# Shaping a minibinder against prefoldin subunit 4

The target, prefoldin subunit 4 from Protostomia: MMASAGSAQNVGKGSFKPDSDVHITYEDQEKINRFARHNARLEELKEELKGKETDLRNIGDAEEELILVDSSGEDIPCLMGEVFVYQDGDRTQSMLERMKERLRGQVDALKGQCKEVQEAMSALKTQLYAKFGDNINLEPDEE

The starting 65-residue binder: SSFSPSSKEEVEELRKEFEEAAKKIKDPELRPIAIAIYEIFLRGGSGSVKVARKLLDIILRESNS

Structure prediction before any mutation:
Amino acid sequence: MMASAGSAQNVGKGSFKPDSDVHITYEDQEKINRFARHNARLEELKEELKGKETDLRNIGDAEEELILVDSSGEDIPCLMGEVFVYQDGDRTQSMLERMKERLRGQVDALKGQCKEVQEAMSALKTQLYAKFGDNINLEPDEE
Amino acid sequence: SSFSPSSKEEVEELRKEFEEAAKKIKDPELRPIAIAIYEIFLRGGSGSVKVARKLLDIILRESNS
């Protein structure tokens, strides 16, 4: 067992209160380290998820723009290679909806991965707060 | 917007740019769809170019998995 004469370790989101005189065992340090690793992974997943959700929003903006163009009721010509193919606005809207469904599947998969990491972090958080109480802070800033 | 002859040249350059980007799509079934979508947005108005570029970027990322 290693006894740290310990100030808080700033392992990602985990930190101890300034001026606290807490005893940290090796097992506690391992849990804090695992929490920090999970937190780093969660940040990466959240960034990717935010990108996908931004893509969905941009497609929604595109759908709104397309409605304005298609209000005339005329076919909208499309270029496929060197040949024009006329395509009405309803078919274009259907294609955008299929793209959104694909992205929603990717968002759901990322949310599932986030949830798994968050559950592991929550288990560690419960154990660390049960032992250290107000002496440790595992919450994100500005929550 | 307006009836400017220079806007025709600008549209042609943008169309070629999007066609070149669309050729990088690995899924051949998505390539014609990408071209069709950006052609529609190029005709929708001056603000539509930004929306069309974002949409093409999304398609490129999705098809190149």

The site spans target helices and strands. Binder helices 2 and 3 cover a hydrophobic patch that includes target Ile59, Ala62, Leu66, Ile76, Met80, Met95 and Met99, bordered by acidic Asp55 and Glu65.

All structures and outcomes here are computed, not measured. Each trial mutates the reference, meaning the best binder so far, and mutations carry forward only when they improve on it.

## Trial 1

Mutation p.Phe41Trp enlarges a ring touching target Ala62, Glu65 and Leu66, while p.Arg61Asn removes a salt bridge to target Asp55. Due to this pair, the predicted interaction is undermined. No reliable binding arrangement emerges; crowding or the lost charge could be responsible.

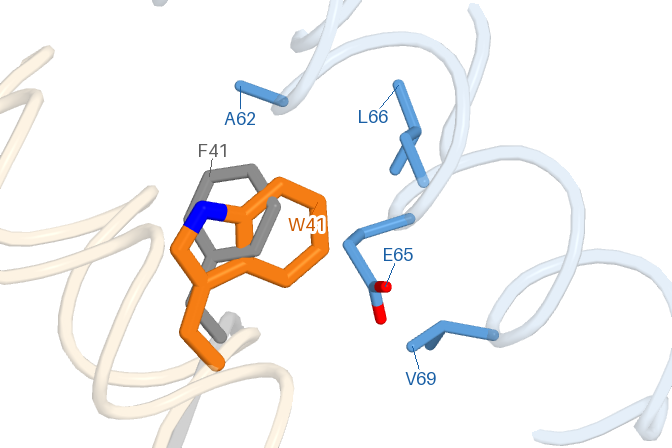
Binder p.Phe41Trp (old side chain gray, new orange) with target Ala62, Glu65 and Leu66 (blue). These views use one predicted model apiece and draw its polar contacts as dashes; only those that persist from model to model count as bonds in the text.

## Trial 2

Here p.Pro32Lys, p.Ile59Glu and p.Glu62Ala replace residues touching, respectively, target Met80; Met99; and Lys52, Leu103 and Gln106. They make for a worse predicted binder, whose placement is uncertain. A charge beside hydrophobic target Met99 is one possible cost.

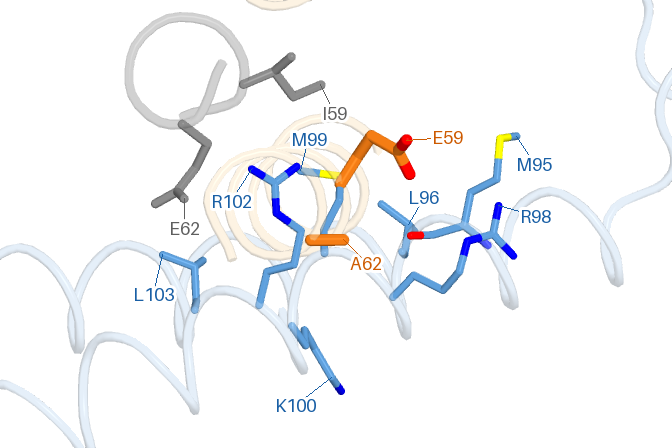
Binder p.Glu62Ala and p.Ile59Glu, overlaid on the reference pose, with target Met99 and Leu103.

## Trial 3

Mutation p.Glu19Tyr changes a residue grazing target Leu79, p.Phe41Leu removes the ring beside target Leu66, and p.Ile59Lys alters the contact with target Met99. If these are made, binding is likely to be poorer. Contacts are unresolved, but both charges at binder position 59 have now accompanied losses.

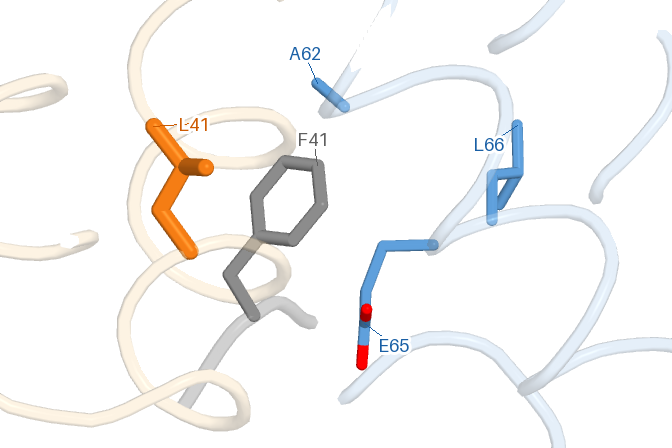
Binder p.Phe41Leu with target Ala62, Glu65 and Leu66.

## Trial 4

Mutation p.Ile40Val shortens a residue against target Ile76 and Thr92; p.Ile58Asn makes one against target Asp55 and Ile59 polar. This binder is predicted to underperform the reference and cannot be placed reliably. Both changes remove nonpolar surface, which may loosen the fit.

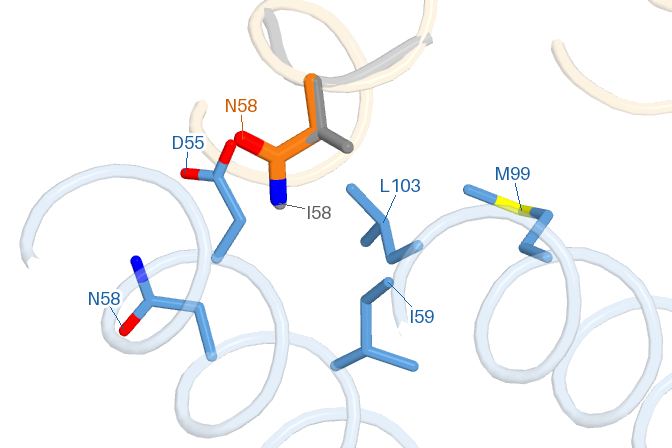
Binder p.Ile58Asn, overlaid on the reference pose, with target Asp55 and Ile59.

## Trial 5

Alone, p.Arg61Leu replaces the salt-bridge partner of target Asp55. According to the prediction, it makes the binder worse at holding the target. The pose is uncertain, but leucine cannot pair with a carboxylate, suggesting that the bridge matters.

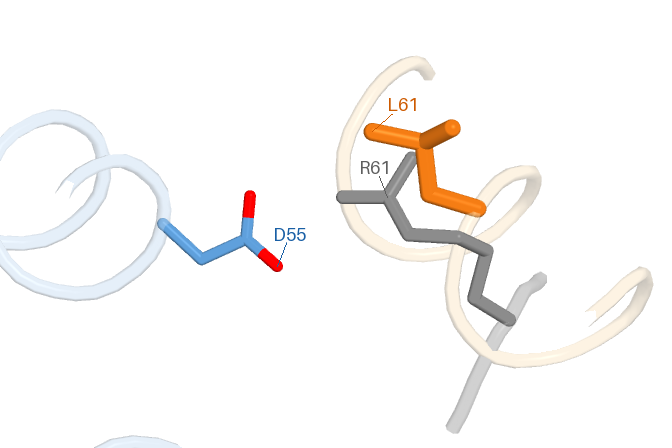
Binder p.Arg61Leu with target Asp55.

## Trial 6

Mutation p.Arg43His changes a neighbour of target Pro77, and p.Leu55Tyr a residue nestled among target Ile59, Leu96 and Met99. For this variant, we'd expect weaker binding than the reference's. No dependable complex emerges; tyrosine may be too bulky for that hollow.

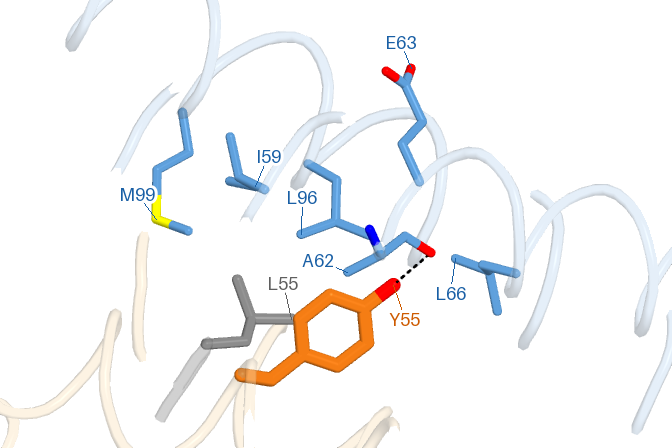
Binder p.Leu55Tyr with target Ile59, Leu96 and Met99.

## Trial 7

Mutations p.Pro32Lys and p.Lys54Tyr replace residues resting against target Met80 and Asn58, respectively. Due to them, the modelled interaction is undermined. Without trustworthy contacts, the cause remains open.

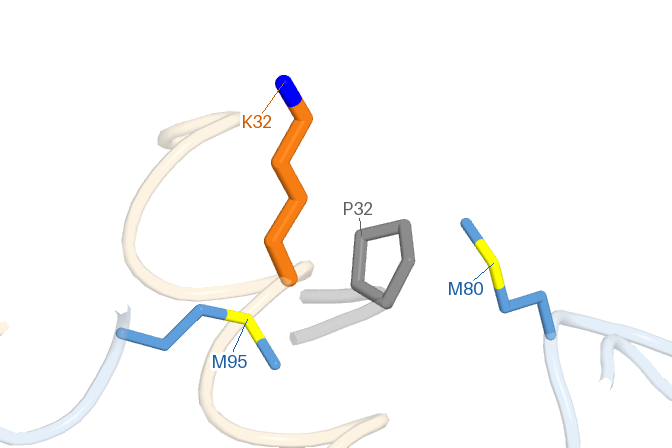
Binder p.Pro32Lys, overlaid on the reference pose, with target Met80 and Met95.

## Trial 8

Mutation p.Ile59Tyr enlarges the neighbour of target Met99, while p.Glu62Ser removes a glutamate that pairs with target Lys52 and hydrogen-bonds to target Gln106. They make for a worse predicted binder with no settled position. Tyrosine may crowd the surface, or serine may fall short of those polar partners.

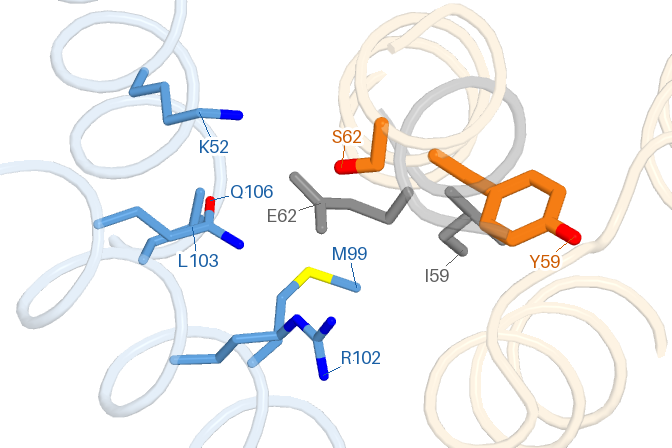
Binder p.Glu62Ser and p.Ile59Tyr with target Lys52, Met99 and Gln106.

## Trial 9

Mutation p.Leu55Ala trims the side chain contacting target Ile59, Leu96 and Met99. If it is made, binding is predicted to be better, so this becomes the reference.

Alanine only brushes target Ile59 and Ala62, but binder Ala36 now meets target Thr92, and binder Ile40 reaches target Ala62 and Glu65. Removing bulk may let helix 2 settle differently, outweighing the local loss.

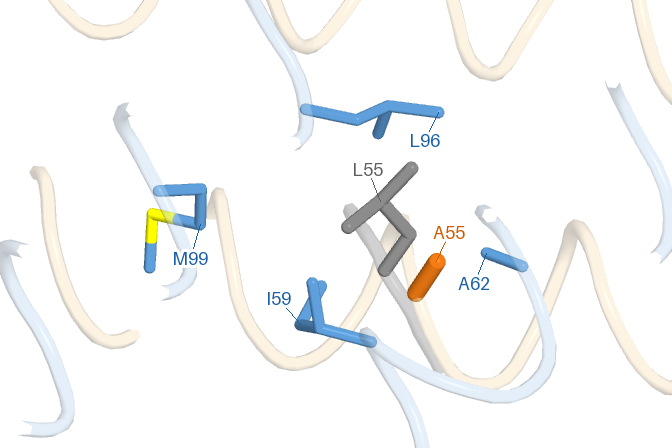
Binder p.Leu55Ala with target Ile59, Ala62, Leu96 and Met99.

## Trial 10

Mutation p.Arg43Ser shortens a residue that now touches target Val69 and hydrogen-bonds to target Ser72. This binder is predicted to underperform the reference. Serine merely grazes target Val69 and loses the hydrogen bond, probably for lack of reach.

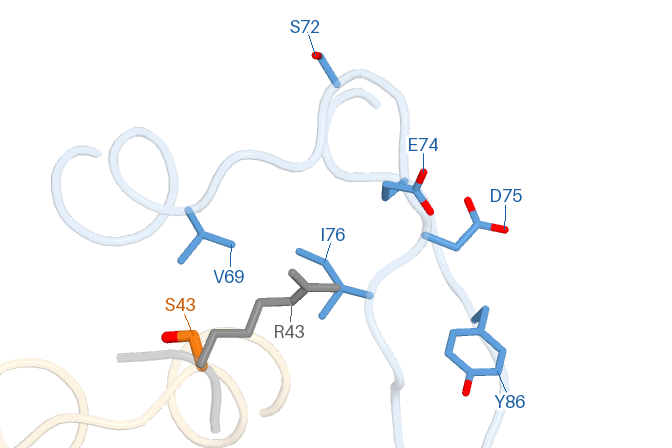
Binder p.Arg43Ser with target Val69 and Ser72.

## Trial 11

Mutation p.Ile40Gln replaces a residue against target Ala62, Glu65 and Leu66; p.Leu42Gly replaces one without lasting target contact. According to the prediction, the binder holds the target less well.

The binder shifts: its Gln40 meets target Leu66 and Thr92, its Phe41 takes over the vacated patch, and its Ile35 leaves target Cys78. The amide may suit these surroundings poorly, or glycine may destabilize the helix.

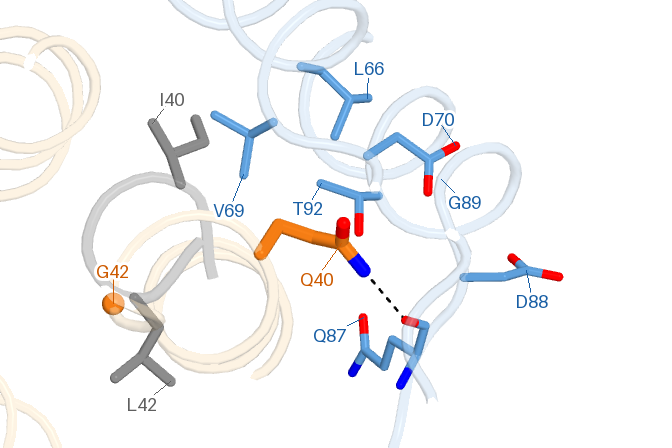
Binder p.Ile40Gln and p.Leu42Gly with target Leu66 and Thr92.

## Trial 12

Mutations p.Ile33Tyr, p.Arg43Gln and p.Arg61Glu change the partners of, respectively, target Met95 and Met99; Val69 and Ser72; and Asp55. We'd expect far weaker binding than the reference's. The geometry is unresolved, though repulsion between binder Glu61 and target Asp55 plausibly contributes.

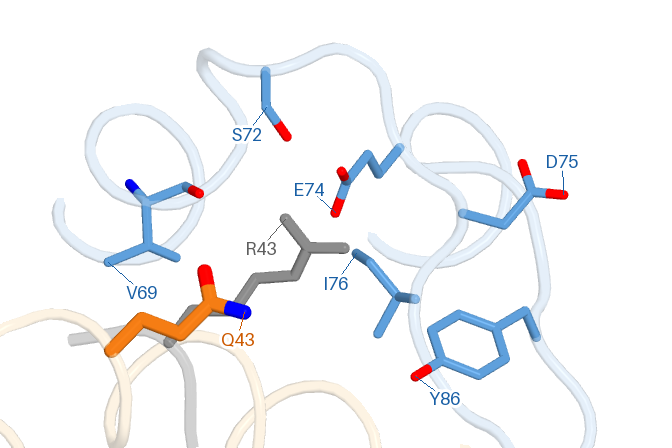
Binder p.Arg43Gln, overlaid on the reference pose, with target Val69 and Ser72.

## Trial 13

Mutation p.Val51Phe enlarges a residue lying against target Asp61, Ala62 and Glu65. Due to this change alone, the predicted interaction is severely undermined. No credible pose remains, probably because the ring cannot fit between closely apposed helices.

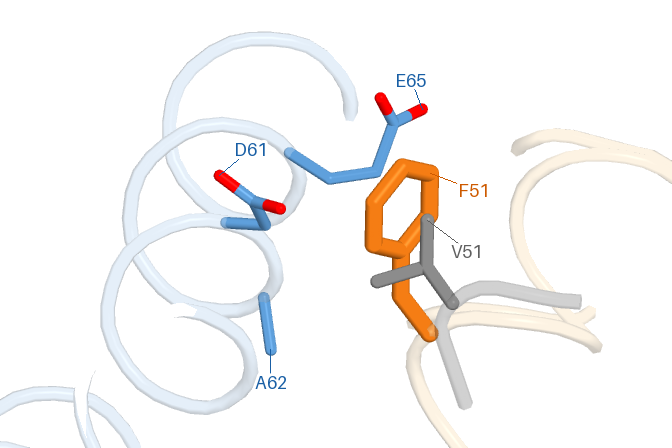
Binder p.Val51Phe with target Asp61, Ala62 and Glu65.

## Trial 14

Mutations p.Ile35Phe, p.Ala36His and p.Ile40Met replace residues touching, respectively, target Cys78 and Leu79; Thr92; and Ala62, Glu65 and Leu66. Together they make for a worse predicted binder.

In a shifted pose, phenylalanine meets target Met80, histidine hydrogen-bonds to target Thr92, and methionine touches target Leu66, Val69 and Ile76. These contacts may not repay losses such as the salt bridge from binder Asp27 to target Arg102.

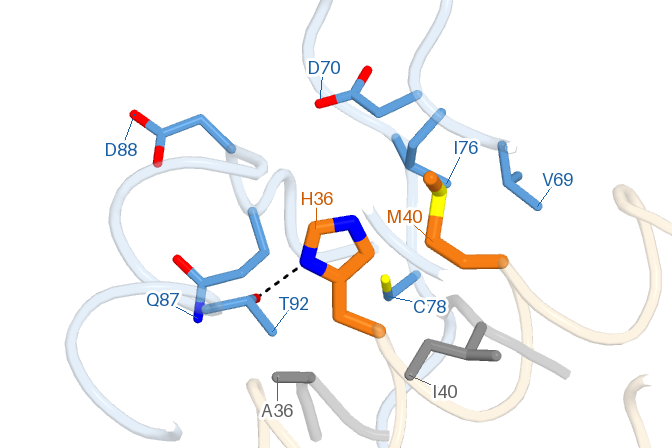
Binder p.Ile40Met and p.Ala36His with target Val69, Ile76 and Thr92.

## Trial 15

Mutations p.Pro32Glu and p.Ile33Glu make two neighbours of target Met95 acidic, while p.Ala36Ile enlarges the residue against target Thr92. If all three are made, binding is expected to be better, and the variant becomes the reference.

The binder moves. Its Glu33 forms salt bridges with target Arg91 and Arg98, its Glu32 grazes target Arg91, and its Ile36 lies against target Asp88 and Arg91. Charge pairing and added packing may both help, although binder Asp27 loses its bridge.

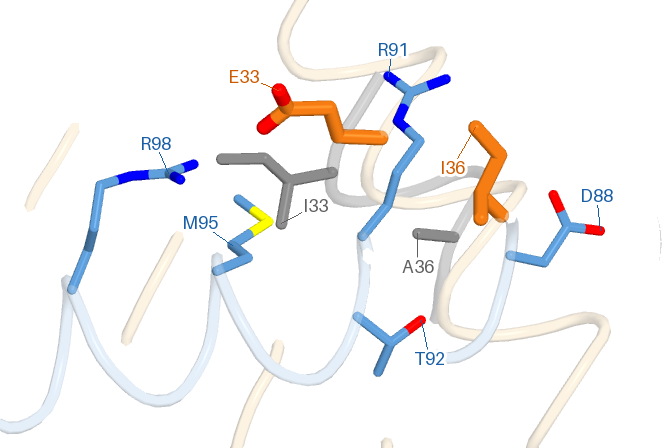
Binder p.Ile33Glu and p.Ala36Ile with target Asp88, Arg91 and Arg98, the old binder overlaid on the new pose.

## Trial 16

Mutation p.Val51Ala trims the residue against target Asp61, Ala62 and Glu65, and p.Ala55Leu restores leucine where alanine skims target Ile59, Ala62 and Leu96. This binder is predicted to outbind the reference and replaces it.

Binder Ala51 still touches target Ala62 and Glu65, and leucine fully engages the residues previously skimmed. As the pose shifts, binder Glu32 and Ile36 reach target Met80, and binder Glu33 pairs with target Arg102. Shrinking position 51 may accommodate leucine one turn away, though neither mutation is isolated here.

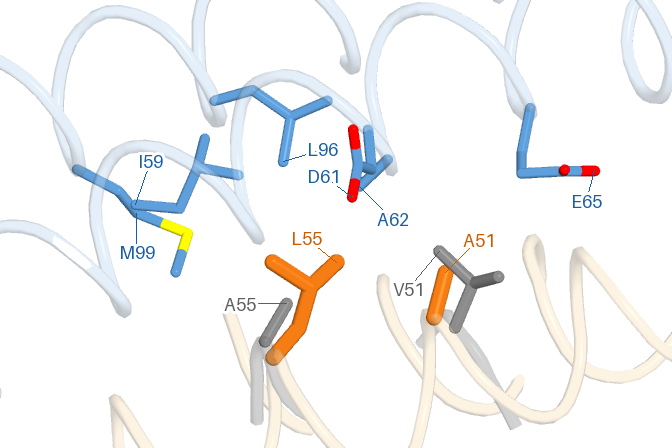
Binder p.Ala55Leu and p.Val51Ala with target Ile59, Ala62, Glu65 and Leu96.

## Trial 17

Mutation p.Ser48Asn changes a residue with a backbone hydrogen bond to target Glu65, and p.Leu55Phe enlarges the one against target Ile59, Ala62 and Leu96. We'd expect much weaker binding than the reference's. Placement becomes unreliable; like tyrosine, phenylalanine may overfill the hollow.

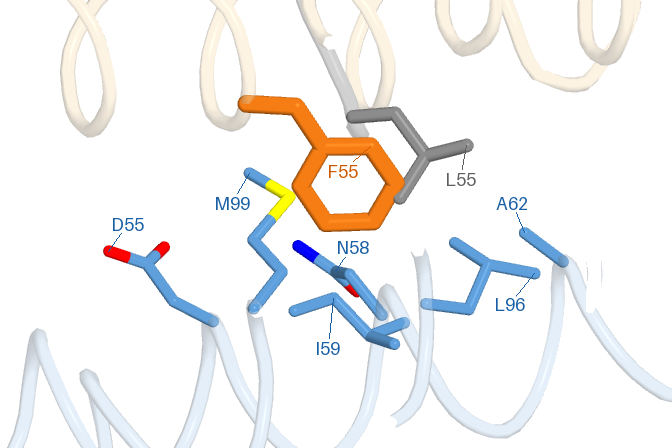
Binder p.Leu55Phe with target Ile59, Ala62 and Leu96.

## Trial 18

Mutations p.Ile36Gln, p.Arg43Lys and p.Leu55Arg replace the partners of, respectively, target Met80, Gln87 and Met95; Ile76; and Ile59, Ala62 and Leu96. According to the prediction, the binder becomes far worse at holding the target. Its contacts cannot be established, but burying arginine among hydrophobic residues is a likely penalty.

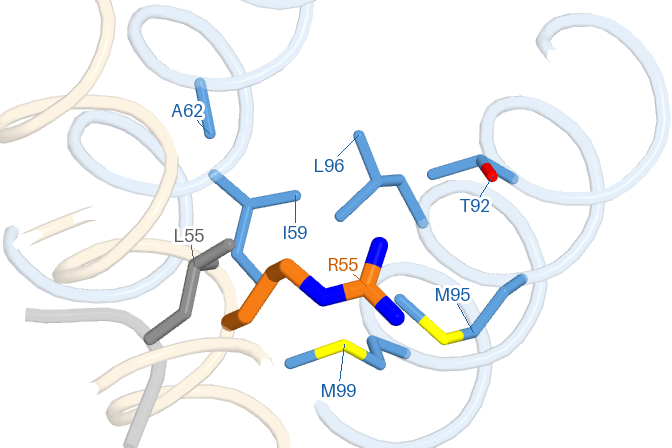
Binder p.Leu55Arg, overlaid on the reference pose, with target Ile59, Ala62 and Leu96.

## What the predictions favor

The best design, from trial 16: SSFSPSSKEEVEELRKEFEEAAKKIKDPELREEAIIIYEIFLRGGSGSVKAARKLLDIILRESNS

It carries p.Pro32Glu, p.Ile33Glu, p.Ala36Ile and p.Val51Ala, and is predicted to bind far better than the start, with a confidently modelled interface.

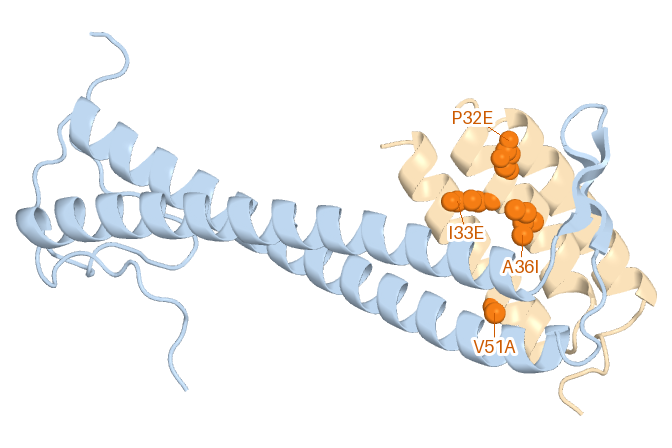
The final complex, with the target pale blue, the binder pale orange and side chains differing from the start as orange spheres.

The predictions favor a hydrophobic centre of well-matched sizes. Binder Leu55, Ile58 and Ile59 cover the patch around target Ile59, Leu96 and Met99, and binder Phe41 meets target Ala62 and Leu66. Binder Ile35, Ile36 and Ile40 engage the target strands around Ile76, Met80 and Gln87. Binder position 51 does best small, while the choice between alanine and leucine at 55 appears to depend on the other residues.

At the rim, they favor complementary charges: binder Arg61 for target Asp55, and binder Glu29, Glu33 and Glu62 for target Arg102. The long binder Arg43 is also worth keeping.

Single mutations argue against a large ring at binder position 51, a short side chain at 43 and losing the charge at 61. Combined mutations suggest, less firmly, avoiding aromatic or charged residues at 55 and 59, polar ones at 36, 40 and 58, and lysine at 32.